A glutamate sits in a short loop between two strands of our target, a nuclease associated modular domain-containing protein. The binder, an antibody Fv, starts with its light variable domain (VL) gathered around that glutamate and its heavy variable domain (VH) on the neighboring strands and loops. Every structure and every change in binding here is computed, not measured.

Target: MRVKIVKSPDRKKKFRAILEDGRTVDFGASGYSDYTKHKNPSRMRSYVLRHGGRVPKRTIAERDPERIHKMMLDVTSSDKEDWKKSGIDGAGFWSRWYLWGHPTFEGAKKIISKKFGLSFV

Starting binder: VH: EVQLLESGGGLVQPGGSLRLSCAASGITFDSKYYTYWVRQAPGKGLEWIGSIEGLSGSSTYYADSAKGRFTISRDNSKNTLYLQMNSLRAEDTAVYYCARPLNSRVIGVSLWGQGTLVTVSS VL: DIQMTQSPSSLSASVGDRVTITCQASESVSIYGLAWYQQKPGKAPKLLIYRASTLQSGVPSRFSGSGSGTDFTLTISSLQPEDFATYYCQQRNVFDPPGLTFGGGTKVEIK

Folding the sequences together gives this model.
């Protein structure tokens, strides 16, 4: 399935995901930072924890930025949101992966494509 | 009951102006769906005229035949869409429909009004 | 701009006939933006098929849609008296600013 990301027409949201089947999802609260802005893996881990990510205990103490980033890519389950392919019509999925999956938008798109089989236009 | 109802059609001279209305009931234009104006000249096919974004209503899009002459606007308090037509020509003679999808899982244009006739003639 | 060429422009058929109508896009289009409509004189168009092949609720199963890329087909497996109408294909841009492009129409008449 193809998807396009545009600026959200809702002023309270950063982006809109447009799914090829006509579904749209507005996501990312305006006025808040995200991983693509601060590029800080420790803050990204804090986001993952705060949003209910099922993080293994051994990863919480990790201090190496590169290892934190890699470890958090494997956190695909949340007690609060649906971060799997079944959640692609929810704001939590797109915030988790597009805004908090990688320090660049292009890197986030590659992660989403590889993990969930979506194609960006 | 979900309905779109066009009004404001009539006879107008070339170079004149006319404003069409599309009143919605059972649904709102303040939604994620685009709403369309589509016209049909007598005995001819369907022609897209323009679109308006549902959520903000700030983005409008026009066919080349309408650019610079027609303006789509929306009044959310009246749940009404407008088509302002200026500098009318004989080739603008048509039935004008407003239309939109009913939900996000049906991307076809499933809800249509009955149409309103615009005749541009001396 | 994408253009939709619909064939034939008209046809005559008898009740019970299999009817096939084609629509060709000037470039590849998404099946998600491809729809078929029926229109009777003095009435608004009625959606028959969306997503190229998905039947709209309340539409009889004798209607079917197929195709991808540039070539799309509407088929009526056994024509009924109520199916004498004009049929339109329509392409919609799914991701770009939303425009609709209609085919020129196919009038289906009683033989």
């Amino acid at each position: 399935m193809r998807v396009k990301i545009v600026k959200s027409p809702d002023r309270k949201k950063k982006f809109r995901a447009i799914l090829e089947d006509g579904r749209t999802v507005d996501f990312g609260a305006s006025g808040y930072s995200d991983y693509t802005k601060h590029k800080n893996p420790s803050r990204m881990r804090s986001y993952v924890l705060r949003h209910g990510g099922r993080v293994p205990k051994r990863t919480i103490a990790e201090r190496d930025p590169e290892r934190i980033h890699k470890m958090m890519l494997d956190v695909t389950s949340s007690d609060k949101e649906d971060w799997k392919k079944s959640g692609i019509d929810g704001a939590g999925f797109w915030s988790r992966w597009y805004l908090w999956g990688h320090p660049t938008f292009e890197g986030a798109k590659k992660i989403i494509s590889k993990k969930f089989g979506l194609s960006f236009v | 009951e979900v309905q779109l109802l066009e009004s404001g059609g009539g006879l107008v001279q070339p170079g004149g102006s006319l404003r069409l209305s599309c009143a919605a009931s059972g649904i709102t234009f303040d939604s994620k769906y685009y709403t369309y104006w589509v016209r049909q000249a007598p005995g001819k096919g369907l022609e897209w005229i323009g679109s308006i974004e549902g959520l903000s209503g700030s983005s409008t899009y026009y066919a080349d035949s309408a650019k610079g002459r027609f303006t789509i606007s929306r009044d959310n308090s009246k749940n009404t869409l407008y088509l302002q037509m200026n500098s009318l020509r004989a080739e603008d003679t048509a039935v004008y429909y407003c239309a939109r999808p009913l939900n996000s899982r049906v991307i076809g244009v499933s809800l249509w009004g009955q149409g309103t006739l615009v005749t541009v003639s001396s | 701009d994408i253009q939709m060429t619909q064939s034939p422009s008209s046809l005559s058929a008898s009740v019970g006939d299999r009817v096939t109508i084609t629509c060709q896009a000037s470039e590849s289009v998404s099946i998600y933006g491809l729809a078929w409509y029926q229109q009777k004189p003095g009435k608004a168009p009625k959606l028959l098929i969306y997503r190229a092949s998905t039947l709209q609720s309340g539409v009889p199963s004798r209607f079917s849609g197929s195709g991808s890329g540039t070539d799309f087909t509407l088929t009526i497996s056994s024509l009924q008296p109520e199916d004498f109408a004009t049929y339109y294909c329509q392409q919609r841009n799914v991701f770009d600013p939303p425009g609709l492009t209609f085919g020129g129409g196919t009038k289906v008449e009683i033989k």

Numbering runs sequentially along each chain, with no antibody scheme applied. Binder residues carry a VH or VL label, and the glutamate is target E20. Each step edits the best design so far, the incumbent, and is compared with it.

## Step 1: VL F95E

Our calculations indicate that VL F95E strongly disfavors complex formation. VL F95, in CDR-L3, packs against target R2, V3, K4, I18, L19, E20 and V121. A glutamate might pair with the basic residues there, but it gives up a broad nonpolar face, and the variant finds no reliable binding pose.

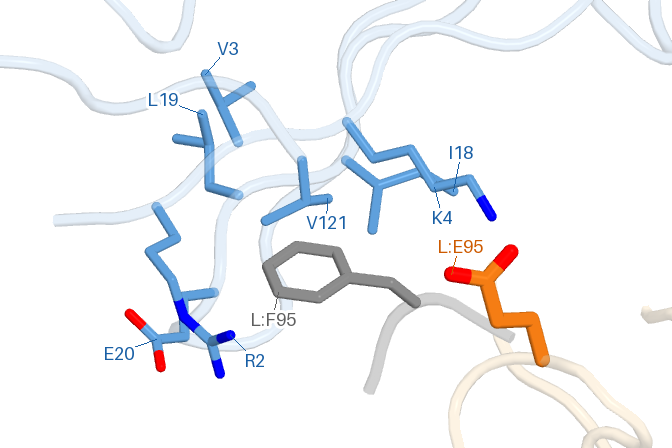
VL F95E overlaid on the earlier pose near target R2, K4, I18 and E20, with the old side chain gray, the new one orange and target residues blue. Only one of the repeated predictions is pictured each time, with dashes for its possible hydrogen bonds; the description keeps to bonds found in a majority of the models.

## Step 2: VL F95Q

The VL F95Q variant's predicted grip is far looser than before. Glutamine is uncharged, yet the model again cannot place the binder with confidence. The shared problem is probably loss of the ring, which covers both hydrophobic side chains and the carbon stems of charged ones.

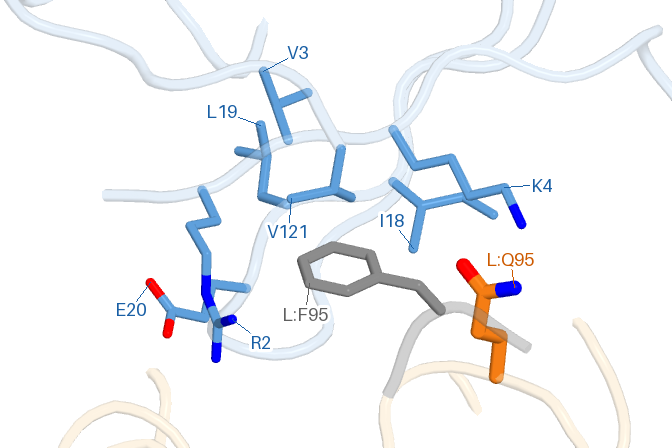
VL F95Q beside target R2, K4, I18 and E20.

## Step 3: VL T54S

With VL T54S, the binder is predicted to grip the target better. This CDR-L2 edit removes a methyl group, and neither residue holds a lasting contact with the target, so the contacts don't explain the gain. The variant becomes the incumbent.

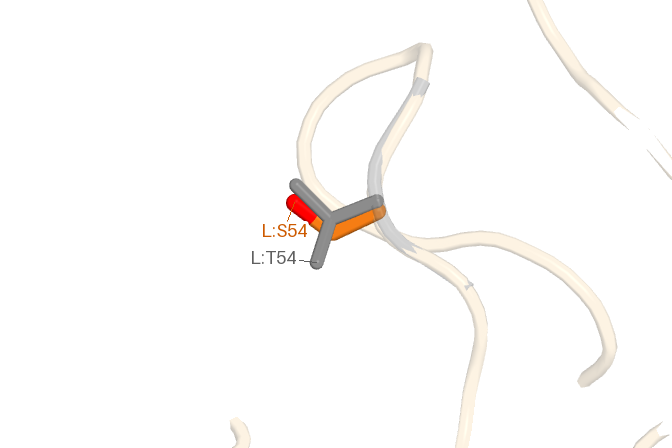
VL T54S, with the old binder overlaid on the new pose and no target residue near enough to draw.

## Step 4: VL R92V

Given VL R92V, the binder will likely bind about the same, according to the model. A long, charged CDR-L3 side chain becomes short and nonpolar, but neither steadily engages the target in this comparison. The incumbent keeps its arginine.

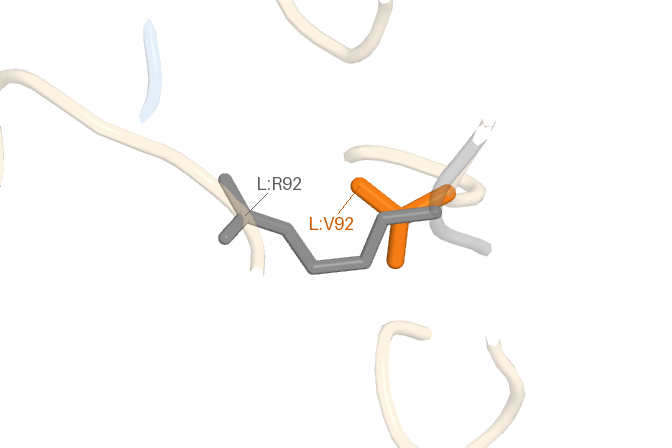
VL R92V, with the old binder overlaid on the new pose and no target residue in range.

## Step 5: VH E53D/L55I

In silico, VH E53D/L55I should raise affinity. In CDR-H2, the shorter VH D53 preserves the salt bridge to target R16. VH L55, which began against target P9 and D10, by now only grazes target R16 and D26. The isoleucine packs along target T24, V25 and D26, and VH Y34 gains a contact with target T24.

A side chain that branches close to its backbone may fit this strand more snugly, though the edits arrive together and neither can claim the credit. Both join the incumbent.

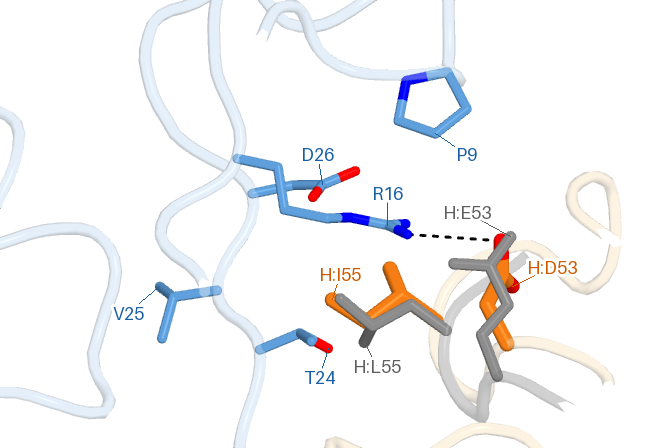
VH E53D/L55I with target R16, T24, V25 and D26.

## Step 6: VH S56D

Our calculations indicate that VH S56D disfavors binding. The CDR-H2 serine only brushes target R16, while the aspartate lands near target D10, where like charges presumably repel. VH K32 also stops packing against target D89. The serine stays.

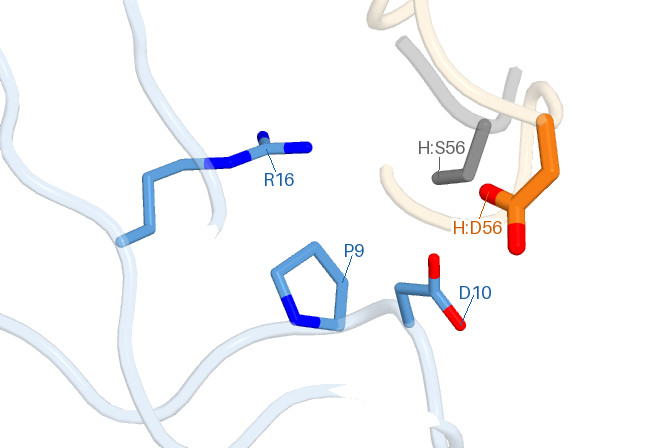
VH S56D near target P9, D10 and R16.

## Step 7: VH I55L/VL Y32A

The VH I55L/VL Y32A variant has a looser predicted grip. Of target T24, V25 and D26, the leucine keeps only the last. In CDR-L1, the tyrosine covers target M1, E20 and D21, whereas alanine reaches only E20.

Also lost are VH K32's salt bridge to target D89, VH Y34's packing on target T24 and VL S30's hydrogen bond to target E20. Either edit could be responsible, and neither is kept.

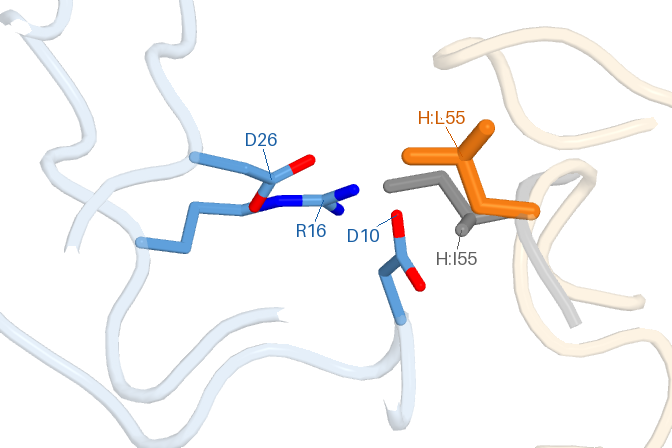
VH I55L near target D10, R16 and D26, with the old binder overlaid on the new pose.

## Step 8: VH S56D/I107L

With VH S56D/I107L, the modelled binder grips worse. This time the aspartate just skims target R11. In CDR-H3, leucine packs on target G22 where isoleucine lay against D21. VH I55 picks up target D10, but VH K32 loses its backbone-to-backbone hydrogen bond with target T24 and its hold on D89. Since VH S56D is unfavorable alone, the leucine's share is unclear. Both edits are dropped.

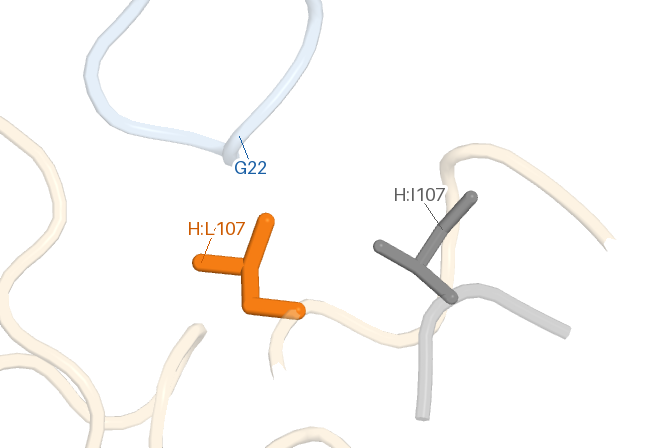
VH I107L beside target G22, with the old binder overlaid on the new pose.

## Step 9: VH S104D

Given VH S104D, the binder is expected to bind worse. The CDR-H3 serine lightly touches target R23, a plausible partner for an acid. No salt bridge appears, however: the aspartate makes no stable contact, and VH I55 loses target V25. A nearby opposite charge is no guarantee of a pairing, and the serine remains.

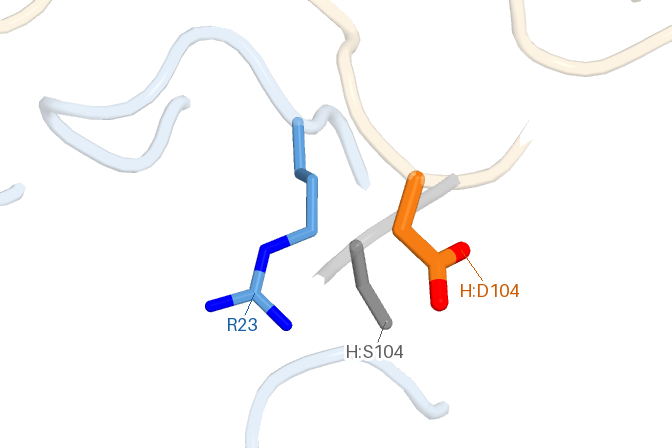
VH S104D near target R23.

## Step 10: VH G57P

In silico, VH G57P should lower affinity. Neither residue steadily touches the target, yet VH K32 lets go of target D89 and VH Y33 leaves target R23. Proline restricts the backbone far more than glycine, so it may reshape CDR-H2 and disturb neighboring CDR-H1. The incumbent stands.

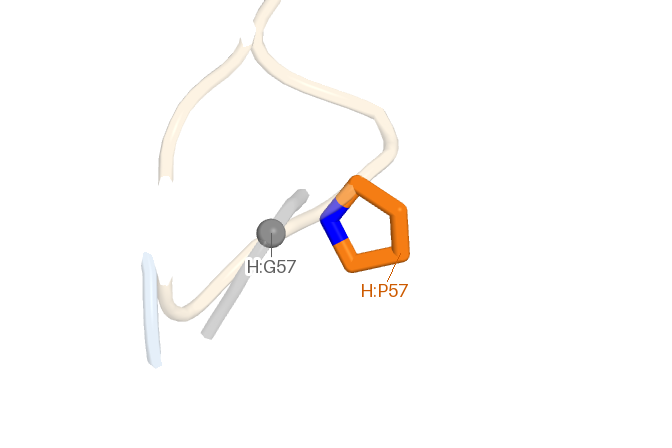
VH G57P, with no target residue close enough to show.

## Step 11: VL S30Y

Our calculations indicate that VL S30Y strongly disfavors the complex. The CDR-L1 serine packs against target E20 and hydrogen-bonds to it. Tyrosine keeps the packing and adds target R2, but loses the bond, probably because its hydroxyl sits much farther from the backbone. The edit is discarded.

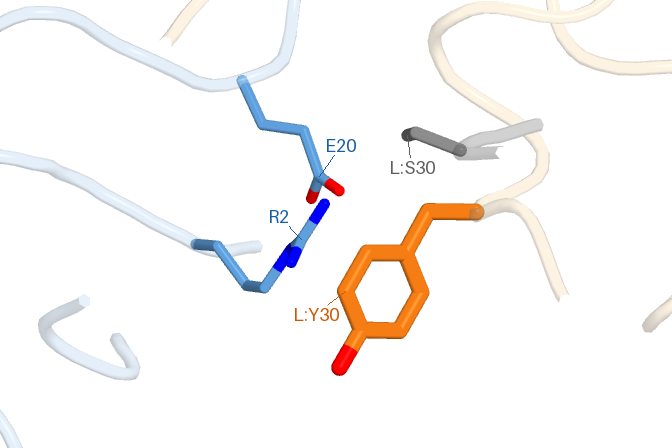
VL S30Y with target R2 and E20.

## Step 12: VH S56Y

The VH S56Y variant's computed grip is looser than the incumbent's. Where serine barely reaches target R16, tyrosine packs on target D10 and hydrogen-bonds to it. Meanwhile VH I55 comes off target T24 and V25, and VH K32 trades packing on target D89 for a hydrogen bond to its backbone. Like aspartate, tyrosine seems to unsettle contacts elsewhere, so serine is retained.

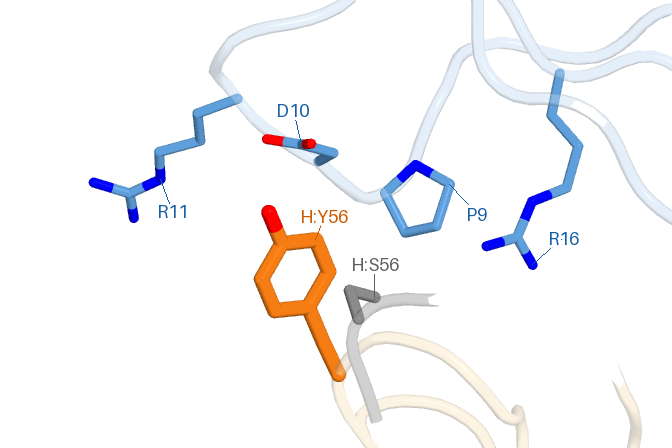
VH S56Y among target P9, D10, R11 and R16.

## Step 13: VL Y32R

With VL Y32R, the predicted grip is far worse. Arginine packs on target E20 and forms a salt bridge with it, but gives up the tyrosine's contacts with target M1 and D21. An exposed charge pair apparently cannot replace the ring's coverage, and the incumbent is unchanged.

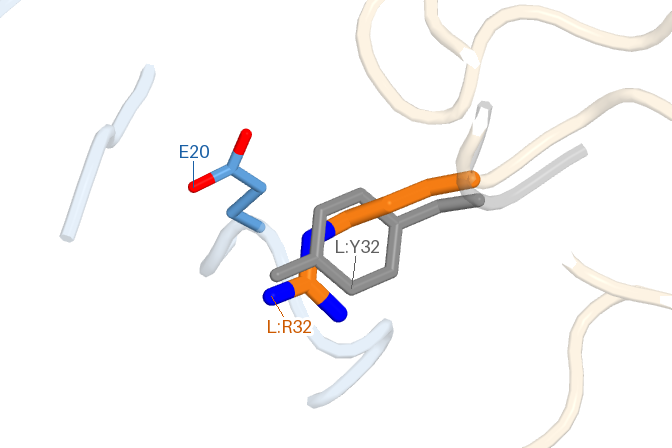
VL Y32R beside target E20, with the old binder overlaid on the new pose.

## Step 14: VL Y32T

Given VL Y32T, the binder will likely bind worse in the model. Threonine offers a hydroxyl but lacks tyrosine's reach. Like alanine and arginine, it keeps target E20 and loses M1 and D21, which suggests that spanning this patch is what matters. The tyrosine stays.

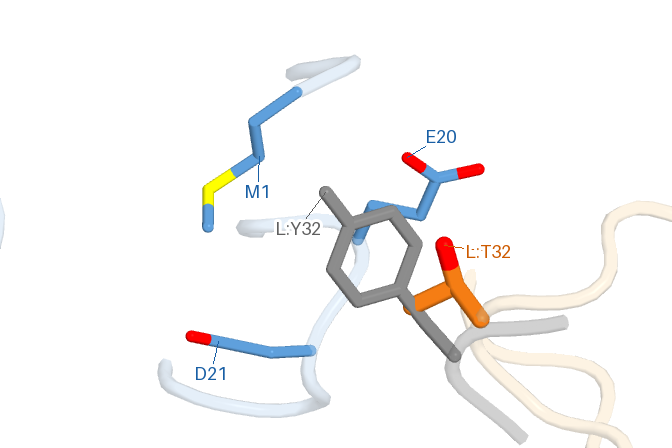
VL Y32T with target M1, E20 and D21.

## Step 15: VH S59M

In silico, VH S59M should raise affinity. The CDR-H2 serine only grazes target P9 and R16, while methionine packs against P9. A long, flexible, nonpolar side chain plausibly suits the proline's hydrocarbon ring. VH I55 also gains target R16, and VH I107 gains target R23. This is the new incumbent.

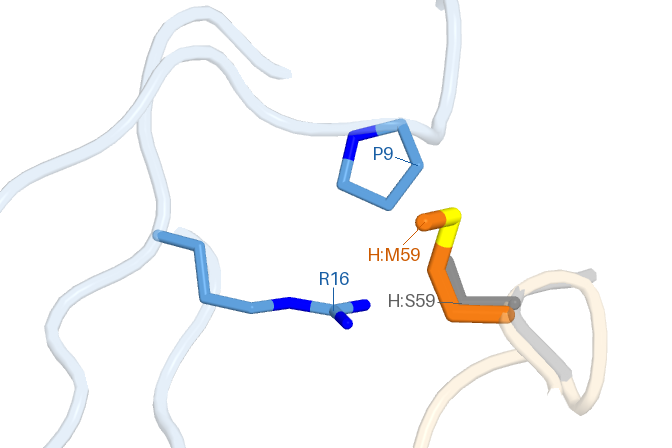
VH S59M near target P9 and R16.

## Step 16: VH N103S/I107L

Our calculations indicate that VH N103S/I107L strongly disfavors binding. Both edits lie in CDR-H3. VH position 103 has no steady contact before or after, while the leucine keeps target D21 but swaps R23 for G22.

VL R51 gains a salt bridge to target D21, and VH I55 touches target D10. Against that, VH R105 comes close to the like-charged target R23, and VH K32 loses its hydrogen bonds to target T24 and its packing on D89. The edits cannot be judged separately, and both are set aside.

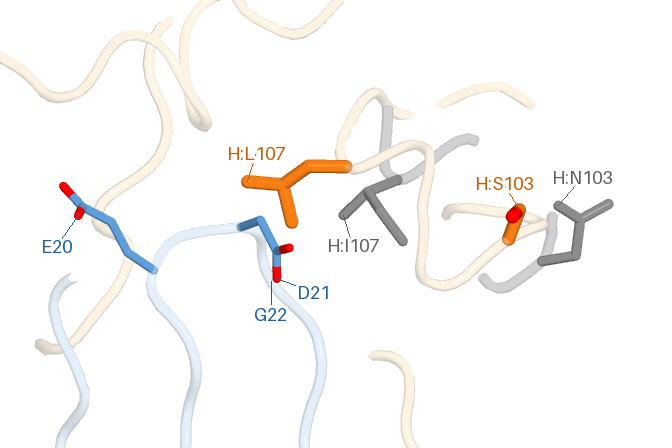
VH N103S/I107L near target E20, D21 and G22, with the old binder overlaid on the new pose.

## Step 17: VH I107L/VL G99E

The VH I107L/VL G99E variant's predicted grip is looser. VL position 99, in CDR-L3, has no lasting contact either way. The leucine leaves target D21 and R23 and barely meets G22. The pose shifts, bringing VH D53 and S56 to target P9 and VH I55 to target D10, while VH K32 again loses its bonds to target T24 and its packing on D89.

Every VH I107L variant weakens that VH K32 anchor, which casts suspicion on the leucine, though it is never tested alone. Neither edit is carried forward.

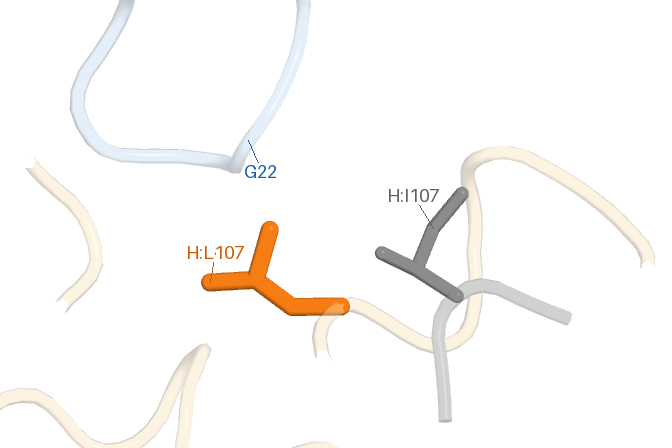
VH I107L near target G22, with the old binder overlaid on the new pose.

## What this target wants

The best design is the one from step 15, carrying VH E53D/L55I/S59M and VL T54S. It is predicted to bind far better than the start, with a confidently modelled interface.

Final binder: VH: EVQLLESGGGLVQPGGSLRLSCAASGITFDSKYYTYWVRQAPGKGLEWIGSIDGISGSMTYYADSAKGRFTISRDNSKNTLYLQMNSLRAEDTAVYYCARPLNSRVIGVSLWGQGTLVTVSS VL: DIQMTQSPSSLSASVGDRVTITCQASESVSIYGLAWYQQKPGKAPKLLIYRASSLQSGVPSRFSGSGSGTDFTLTISSLQPEDFATYYCQQRNVFDPPGLTFGGGTKVEIK

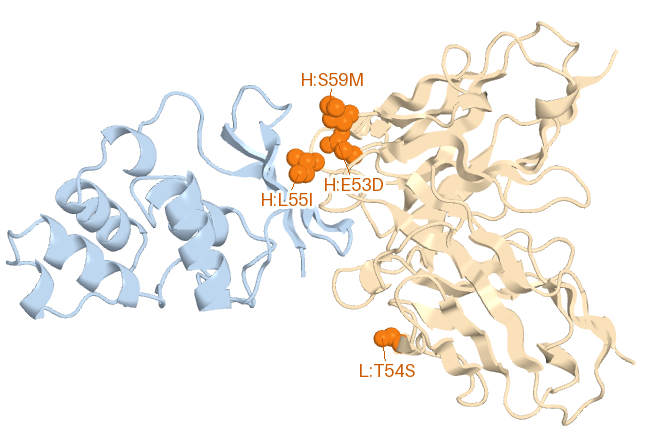
The final complex, with the target pale blue, the binder pale orange and the side chains that differ from the start as orange spheres.

Around target E20, the predictions favor aromatic coverage and a small hydrogen-bond donor. VL F95 lies across the patch formed by target R2, K4, I18 and their neighbors, VL Y32 spans target M1, E20 and D21, and VL S30 bonds to E20. VL V94 adds packing on target E20 and G22, and in this model VL R92 hydrogen-bonds to the backbone of target D21. Away from the interface, serine is favored at VL 54 for reasons the contacts don't reveal.

On the VH side, they favor the pairing of D53, salt-bridged to target R16, with I55, packed along target T24 to D26, plus the nonpolar M59 against target P9. VH K32 should keep its hold on target T24 and D89, with VH Y33 on target R23 and VH Y34 on target T24. Isoleucine is the safer choice at VH 107, against target D21 and R23.

The predictions argue against polar replacements for VL F95, losing the ring at VL 32, bulk at VL 30 or VH 56, acids at VH 56 or 104, and proline at VH 57. Here, a new salt bridge or hydrogen bond tends not to pay when it costs existing packing.